Side-chain choices for a nanobody against the ribonuclease P protein

A loop phenylalanine offers its ring to the binder on our target, the protein component of ribonuclease P from Gammaproteobacteria. The site also includes a second phenylalanine on a helix, accessible backbone and several charged side chains. All structures and outcomes here are computed, so each statement about binding is a prediction from a modelled interface.

Target sequence: MIKISQKFIKSSRIQRAEDFRKTFQQGEKQKRGGLVVYVKPNDLGFARVGLVISKKIVPNAINRNRLKRLIRESFRLNQQRLPDVDIIVVVTRRSLYNNQVFLCDLDKQWSSLAISYNRA

Starting nanobody: QLQLVESGGGLVQAGGSMRLSCAASPTFEIVAVGWHRQAPGKQRELVARIMDDTTTYDDSVKGRFTISRDNTKNTVYLQMNSLKVEDTAVYYCAAVVILNGSVSDLKRYWGQGTQVTVSS

Here is the predicted structure of the unmutated complex.
Amino acid sequence: MIKISQKFIKSSRIQRAEDFRKTFQQGEKQKRGGLVVYVKPNDLGFARVGLVISKKIVPNAINRNRLKRLIRESFRLNQQRLPDVDIIVVVTRRSLYNNQVFLCDLDKQWSSLAISYNRA
Amino acid sequence: QLQLVESGGGLVQAGGSMRLSCAASPTFEIVAVGWHRQAPGKQRELVARIMDDTTTYDDSVKGRFTISRDNTKNTVYLQMNSLKVEDTAVYYCAAVVILNGSVSDLKRYWGQGTQVTVSS
């Protein structure tokens, strides 16, 4: 039986330290507002996302968790149009005015990646 | 180790139809499965894929190709209609599996390929 795993969402997260290291070291850096992304092609056939939200930049744990949820949900809704890349999203500013602006910046970032890597 | 076996390829006239099959053995936890193709002198490209509860199609085959699965036969299908000469390629089944029960330990496996030739 070919059973599609219910663990796909979790499998789309970059969790291994080596995968983070390779993406930081070998990936293309793109900056957009309070976000920096590192992007590296993968051999899995779908996009994966990793998050870096430090206590130094966003001290409040509730706000860090909110940002994690926003990034993950935005990624999930856009994953099908994204190329086969590992993406690390780094939050670089503590000043996060509202969810709508943050989601707009994320959507622009996804669109940029789709254009830049879509012809692979 | 996962084995993927494609079948159903062959020669068909333009405008015709053909159905490819991909049988998977043994059972693995699969997060994505689908079809790629490689035309002479070109790179292998995605044709259609099932991941989670959604499907993705390359724009060149939308409306003409349909990916489906039969849970009772452990098989994935690609129904190809209105075939064009430019659909001529070796078609490969591919699956991404979770190894060792770890969602961070993924591997993509390929079948051997089946030739599809569309004559004018």

Numbering runs sequentially along each chain, without an antibody scheme. At the start, the loop phenylalanine, target F46, touches binder V31 and A32 in CDR1, M51 in CDR2 and V96 in CDR3. Each trial mutates the best nanobody so far, called the reference, and is compared with it. Mutations carry forward only when the variant becomes the new reference.

Trial 1 makes V33I in CDR1, and predicted binding is reduced. Binder V33 only grazes target I2 and I4. Isoleucine adds one carbon, but the variant cannot be placed reliably on the target, so the contacts do not explain the loss.

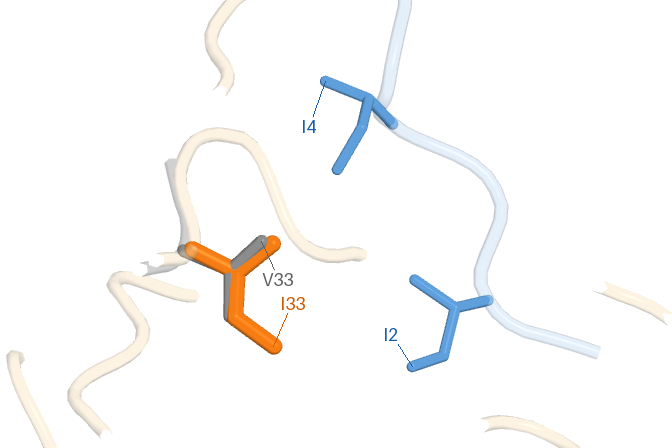
V33I near target I2 and I4, with the old side chain gray, the new one orange and target residues blue. Dashes in these pictures mark polar contacts in a single prediction; the discussion ignores those that don't recur across predictions.

Trial 2 combines E29N in CDR1 with L106H in CDR3 and is predicted to bind worse. Binder E29 forms a salt bridge with target K7 and a hydrogen bond with target S5, while binder L106 rests against target S11 and L44. The variant's pose is uncertain. Removing the charge or replacing the nonpolar leucine could each be responsible.

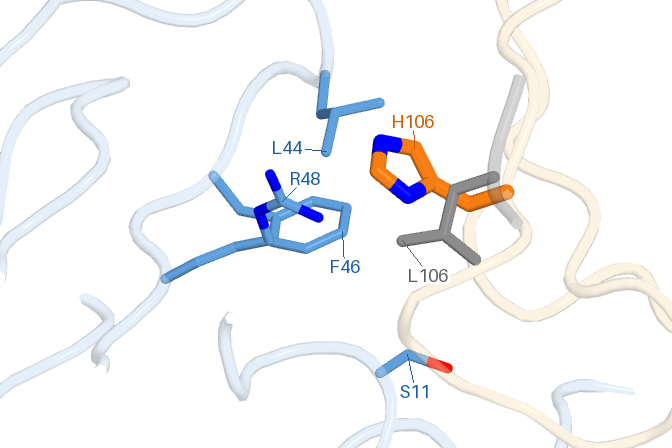
L106H, laid onto the reference pose, with target S11, L44, F46 and R48.

In trial 3, R108S in CDR3 reduces predicted binding. The arginine makes a salt bridge with target D43, hydrogen-bonds to its backbone and lies against target L44. No dependable pose emerges for the variant, but a short, neutral serine is unlikely to replace these interactions.

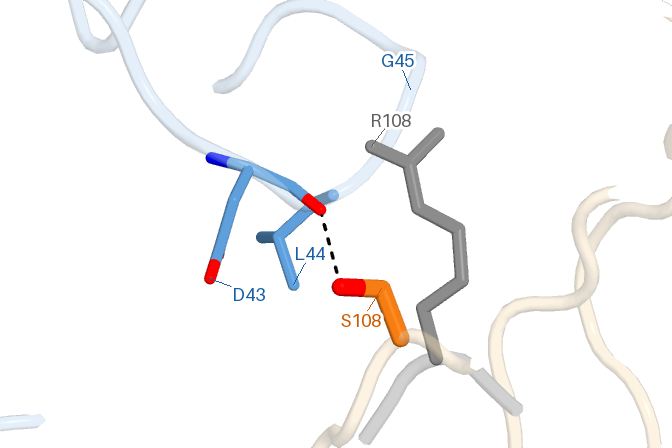
R108S with target D43, L44 and G45.

Trial 4 makes V96T in CDR3, and predicted binding is greatly improved. Valine lies against target L44 and F46. Threonine, similar in shape but with a hydroxyl in place of one methyl, keeps the ring contact and hydrogen-bonds to the backbone of target L44. That bond plausibly drives the gain, although other contacts shift too: binder R49 gains a hydrogen bond to the backbone of target Q80, for example, and binder E29 lets go of target S5. This variant becomes the reference.

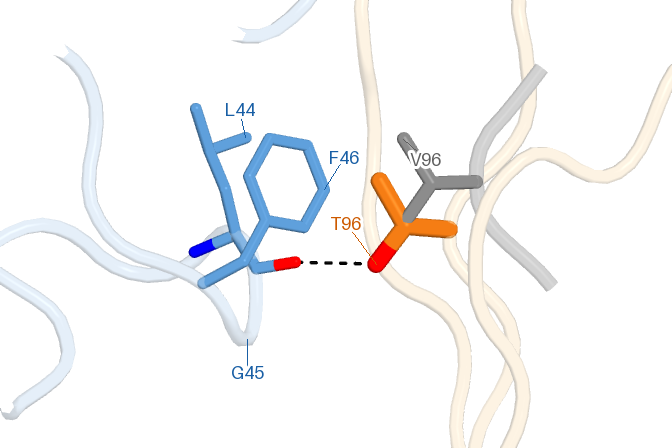
V96T with target L44, G45 and F46.

Trial 5 pairs V31L in CDR1 with M51F in CDR2, and predicted binding is reduced. Binder L31 still touches target F8 and F46, but binder F51 lacks methionine's contact with target F46. The hydrogen bond from binder R49 to target Q80 also disappears. The larger side chains may fit less well around the rings, though their effects cannot be separated.

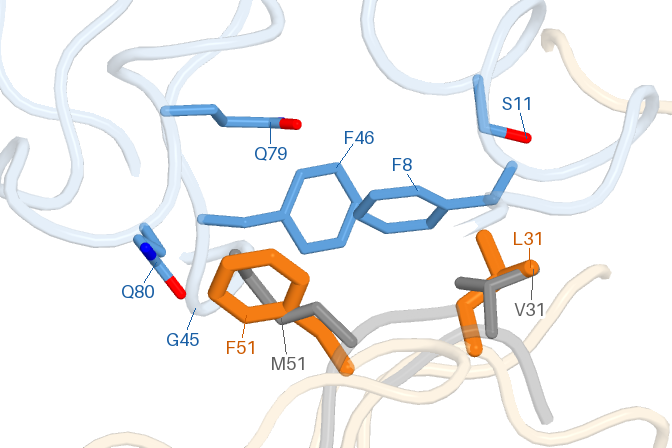
V31L and M51F with target F8, F46, Q79 and Q80.

With R108W, trial 6 is predicted to bind much worse. In the current reference, binder R108 lies along target D43 and L44 and forms a salt bridge with target D84. The variant has no reliable pose. Tryptophan offers ample surface but no charge, which suggests that bulk alone is insufficient here.

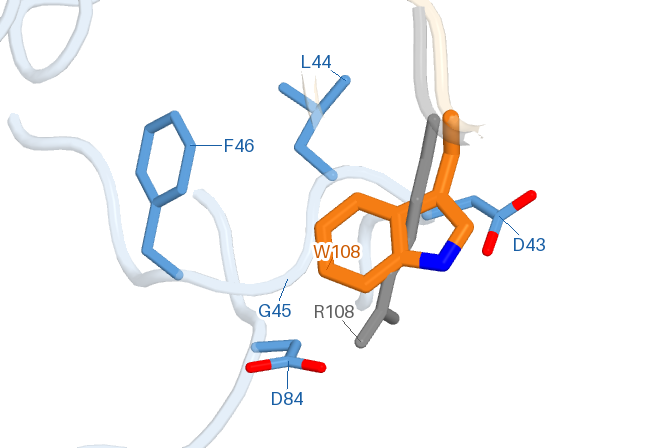
R108W, laid onto the reference pose, with target D43, L44 and D84.

Trial 7 makes T96L, which sharply reduces predicted binding. Leucine has no hydroxyl to bond with the backbone of target L44, and it needs more room than threonine beside target F46. Either difference could matter, but the variant's placement is too uncertain to tell.

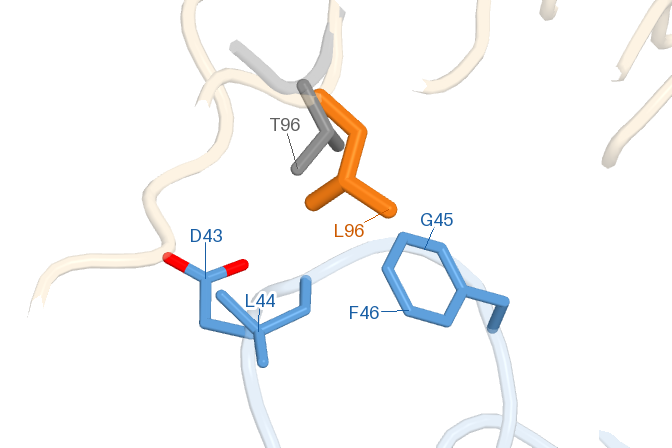
T96L, laid onto the reference pose, with target L44, G45 and F46.

In trial 8, D52Y in CDR2 gives a variant predicted to bind worse. Aspartate touches target S5 and F8, and tyrosine keeps both contacts while also reaching target I4. These contacts do not explain the loss, a reminder that touching more of the target need not help.

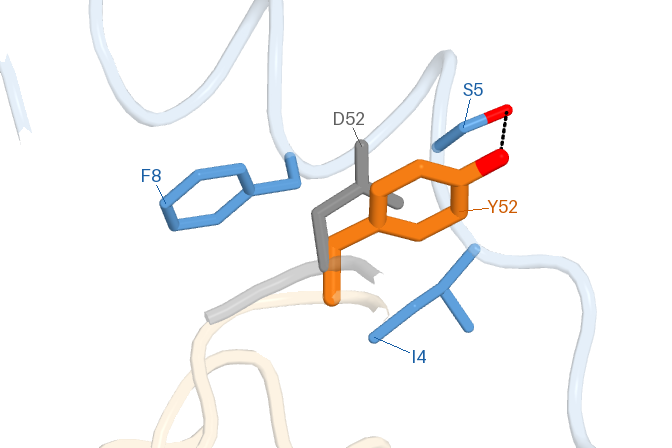
D52Y with target I4, S5 and F8.

Trial 9 combines D52W and R108T, and predicted binding is greatly reduced. The complex cannot be modelled with confidence. Tryptophan adds bulk where aspartate meets target S5 and F8, and threonine cannot form arginine's salt bridge with target D84. Both changes may contribute.

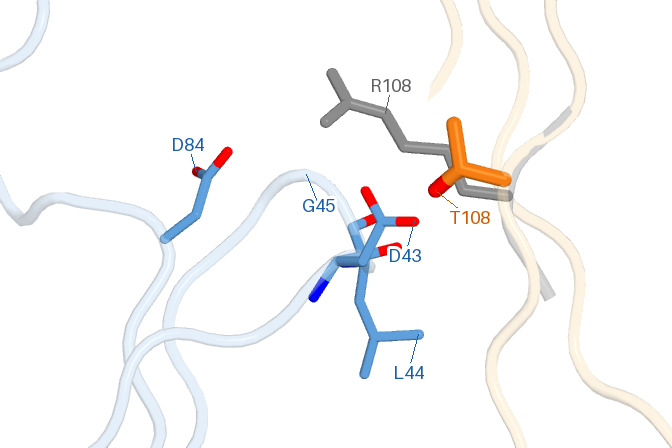
R108T, laid onto the reference pose, with target D43, L44 and D84.

Trial 10 makes R108H and is predicted to bind far worse. Again the pose is unresolved. Histidine is shorter than arginine and mostly uncharged at neutral pH, so it is probably a poor partner for the acidic target residues D43 and D84.

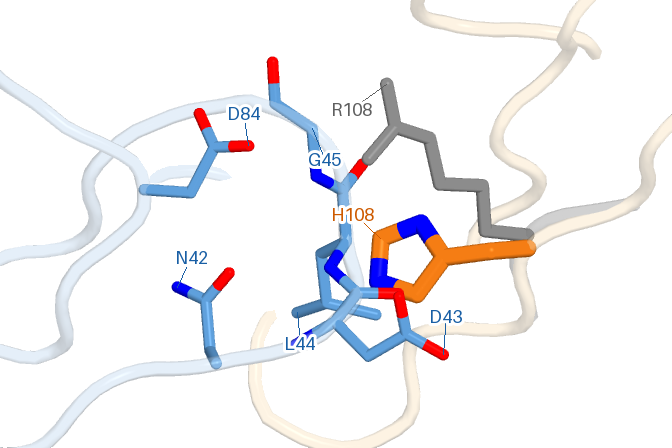
R108H, laid onto the reference pose, with target D43, L44 and D84.

Trial 11 pairs D58P in CDR2 with V103P in CDR3, and predicted binding is improved. Binder position 58 has no consistent target contact before or after. Binder P103 gives up valine's contact with target K7 but still touches target K10 and hydrogen-bonds through its backbone to target S11. Proline restricts backbone motion and might steady either loop, but the contacts do not explain the gain, and neither mutation is tested alone. Both enter the reference.

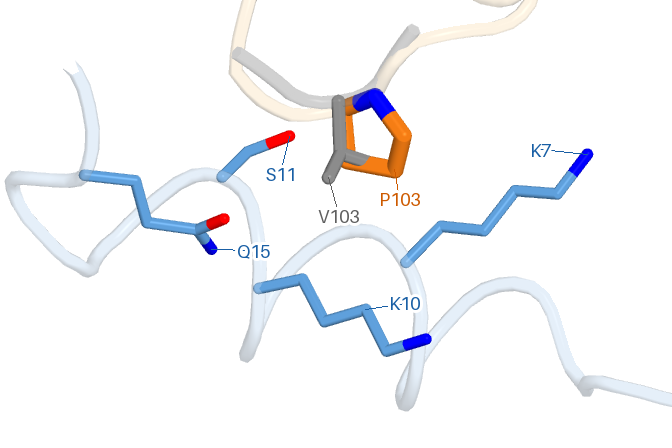
V103P with target K7, K10, S11 and Q15.

In trial 12, V31F in CDR1 and D105Y in CDR3 together greatly reduce predicted binding. Binder position 31 trades its contact with target F46 for target K7 and F8. Binder Y105 lies against target R16, which the aspartate only brushes in this reference. Other losses include the salt bridge from binder R49 to target D84. The added rings may displace neighbouring contacts, though neither can be blamed alone here.

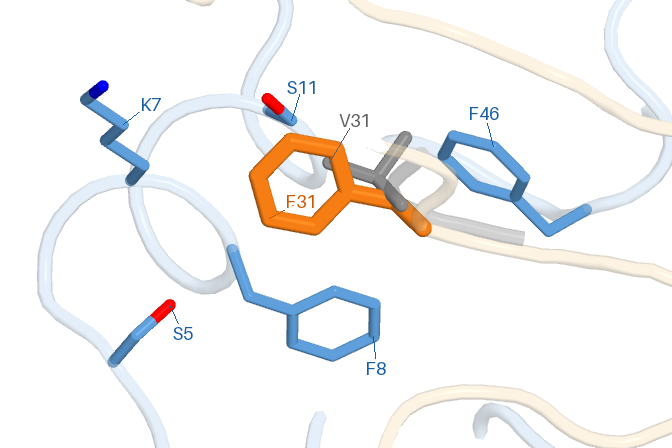
V31F with target K7, F8 and F46.

Trial 13 combines E29Y and P103H and is predicted to bind much worse. Tyrosine still touches target K7 but loses glutamate's salt bridge. Histidine touches target K7 and K10, yet the hydrogen bond from the binder backbone to target S11 is gone. Either lost polar interaction could underlie the result.

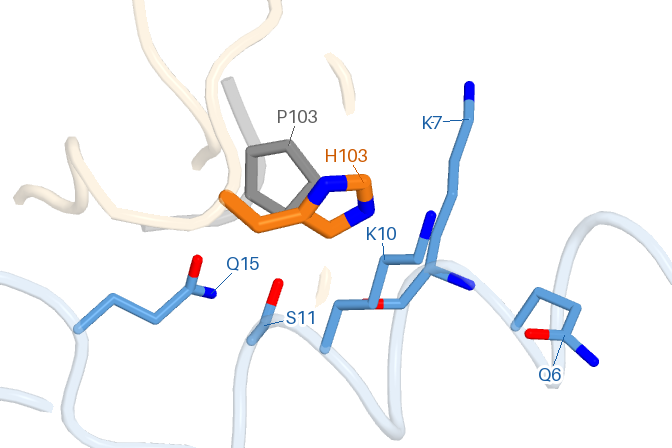
P103H with target K7, K10 and S11.

In trial 14, I98L in CDR3 leaves predicted binding essentially unchanged. Both isomers rest against target K7, and binder P103 gains some packing against target S11. This position seems to tolerate either branching pattern. The reference keeps its isoleucine.

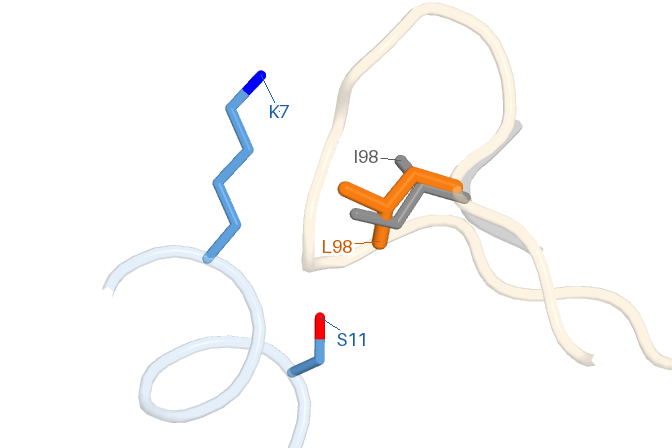
I98L with target K7 and S11.

Trial 15 makes D52G, and predicted binding is improved. Aspartate sits against target S5 and F8, whereas glycine hardly reaches them. Binder V31 gains contact with target K7, while a few contacts are lost, including a salt bridge from binder R108 to target D43. Since tyrosine here is unfavourable, extra room or backbone freedom may help CDR2 settle beside the target helix. The mutation joins the reference.

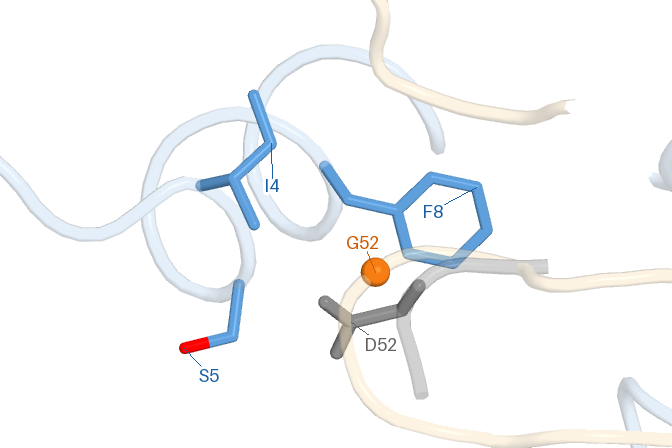
D52G with target I4, S5 and F8.

Trial 16 makes V31F alone, and the variant is predicted to bind far worse. Valine touches target K7, F8 and F46. Phenylalanine keeps both ring contacts but exchanges target K7 for S11, and binder M51 loses contact with target Q80. Every variant that enlarges binder position 31 fares worse, which suggests that space here is limited.

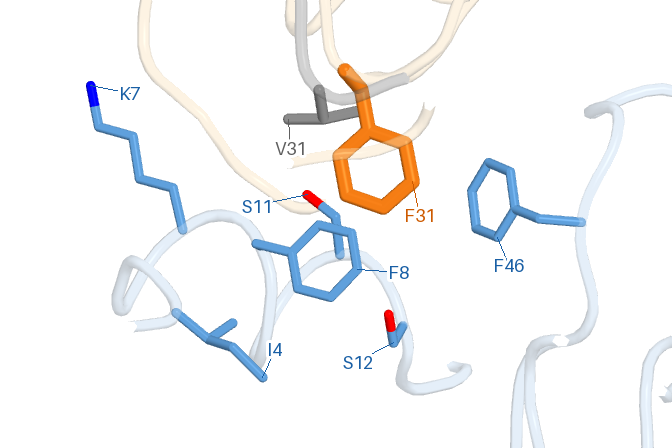
V31F with target K7, F8, S11 and F46.

The best design of the series carries D52G, D58P, V96T and V103P, and it is predicted to bind far better than the starting nanobody.

Final sequence: QLQLVESGGGLVQAGGSMRLSCAASPTFEIVAVGWHRQAPGKQRELVARIMGDTTTYPDSVKGRFTISRDNTKNTVYLQMNSLKVEDTAVYYCAATVILNGSPSDLKRYWGQGTQVTVSS

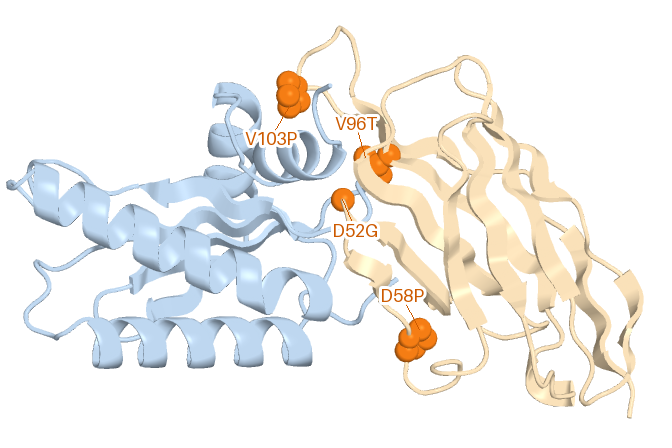
The whole final complex, with the target pale blue, the binder pale orange and side chains that differ from the start as orange spheres.

For this target, the predictions favor modest nonpolar side chains around the two phenylalanines: binder V31 and M51 meet target F8 and F46, and binder A32 also meets the latter. At binder position 96 they favor threonine, which can touch target F46 while hydrogen-bonding to the backbone of target L44. Binder L106 also covers that leucine, and either isoleucine or leucine serves at binder position 98.

Around this core, the predictions favor complementary charges. Binder E29 pairs with target K7, binder D105 with target R16, and binder R49 and R108 with target D84. The evidence is strongest for binder R108, where every replacement tried reduces predicted binding. In the binder loops, glycine is favored at 52, as are prolines at 58 and 103 taken together. The changes to avoid are extra bulk at binder positions 31, 52 and 96, and loss of the long, positive side chain at 108.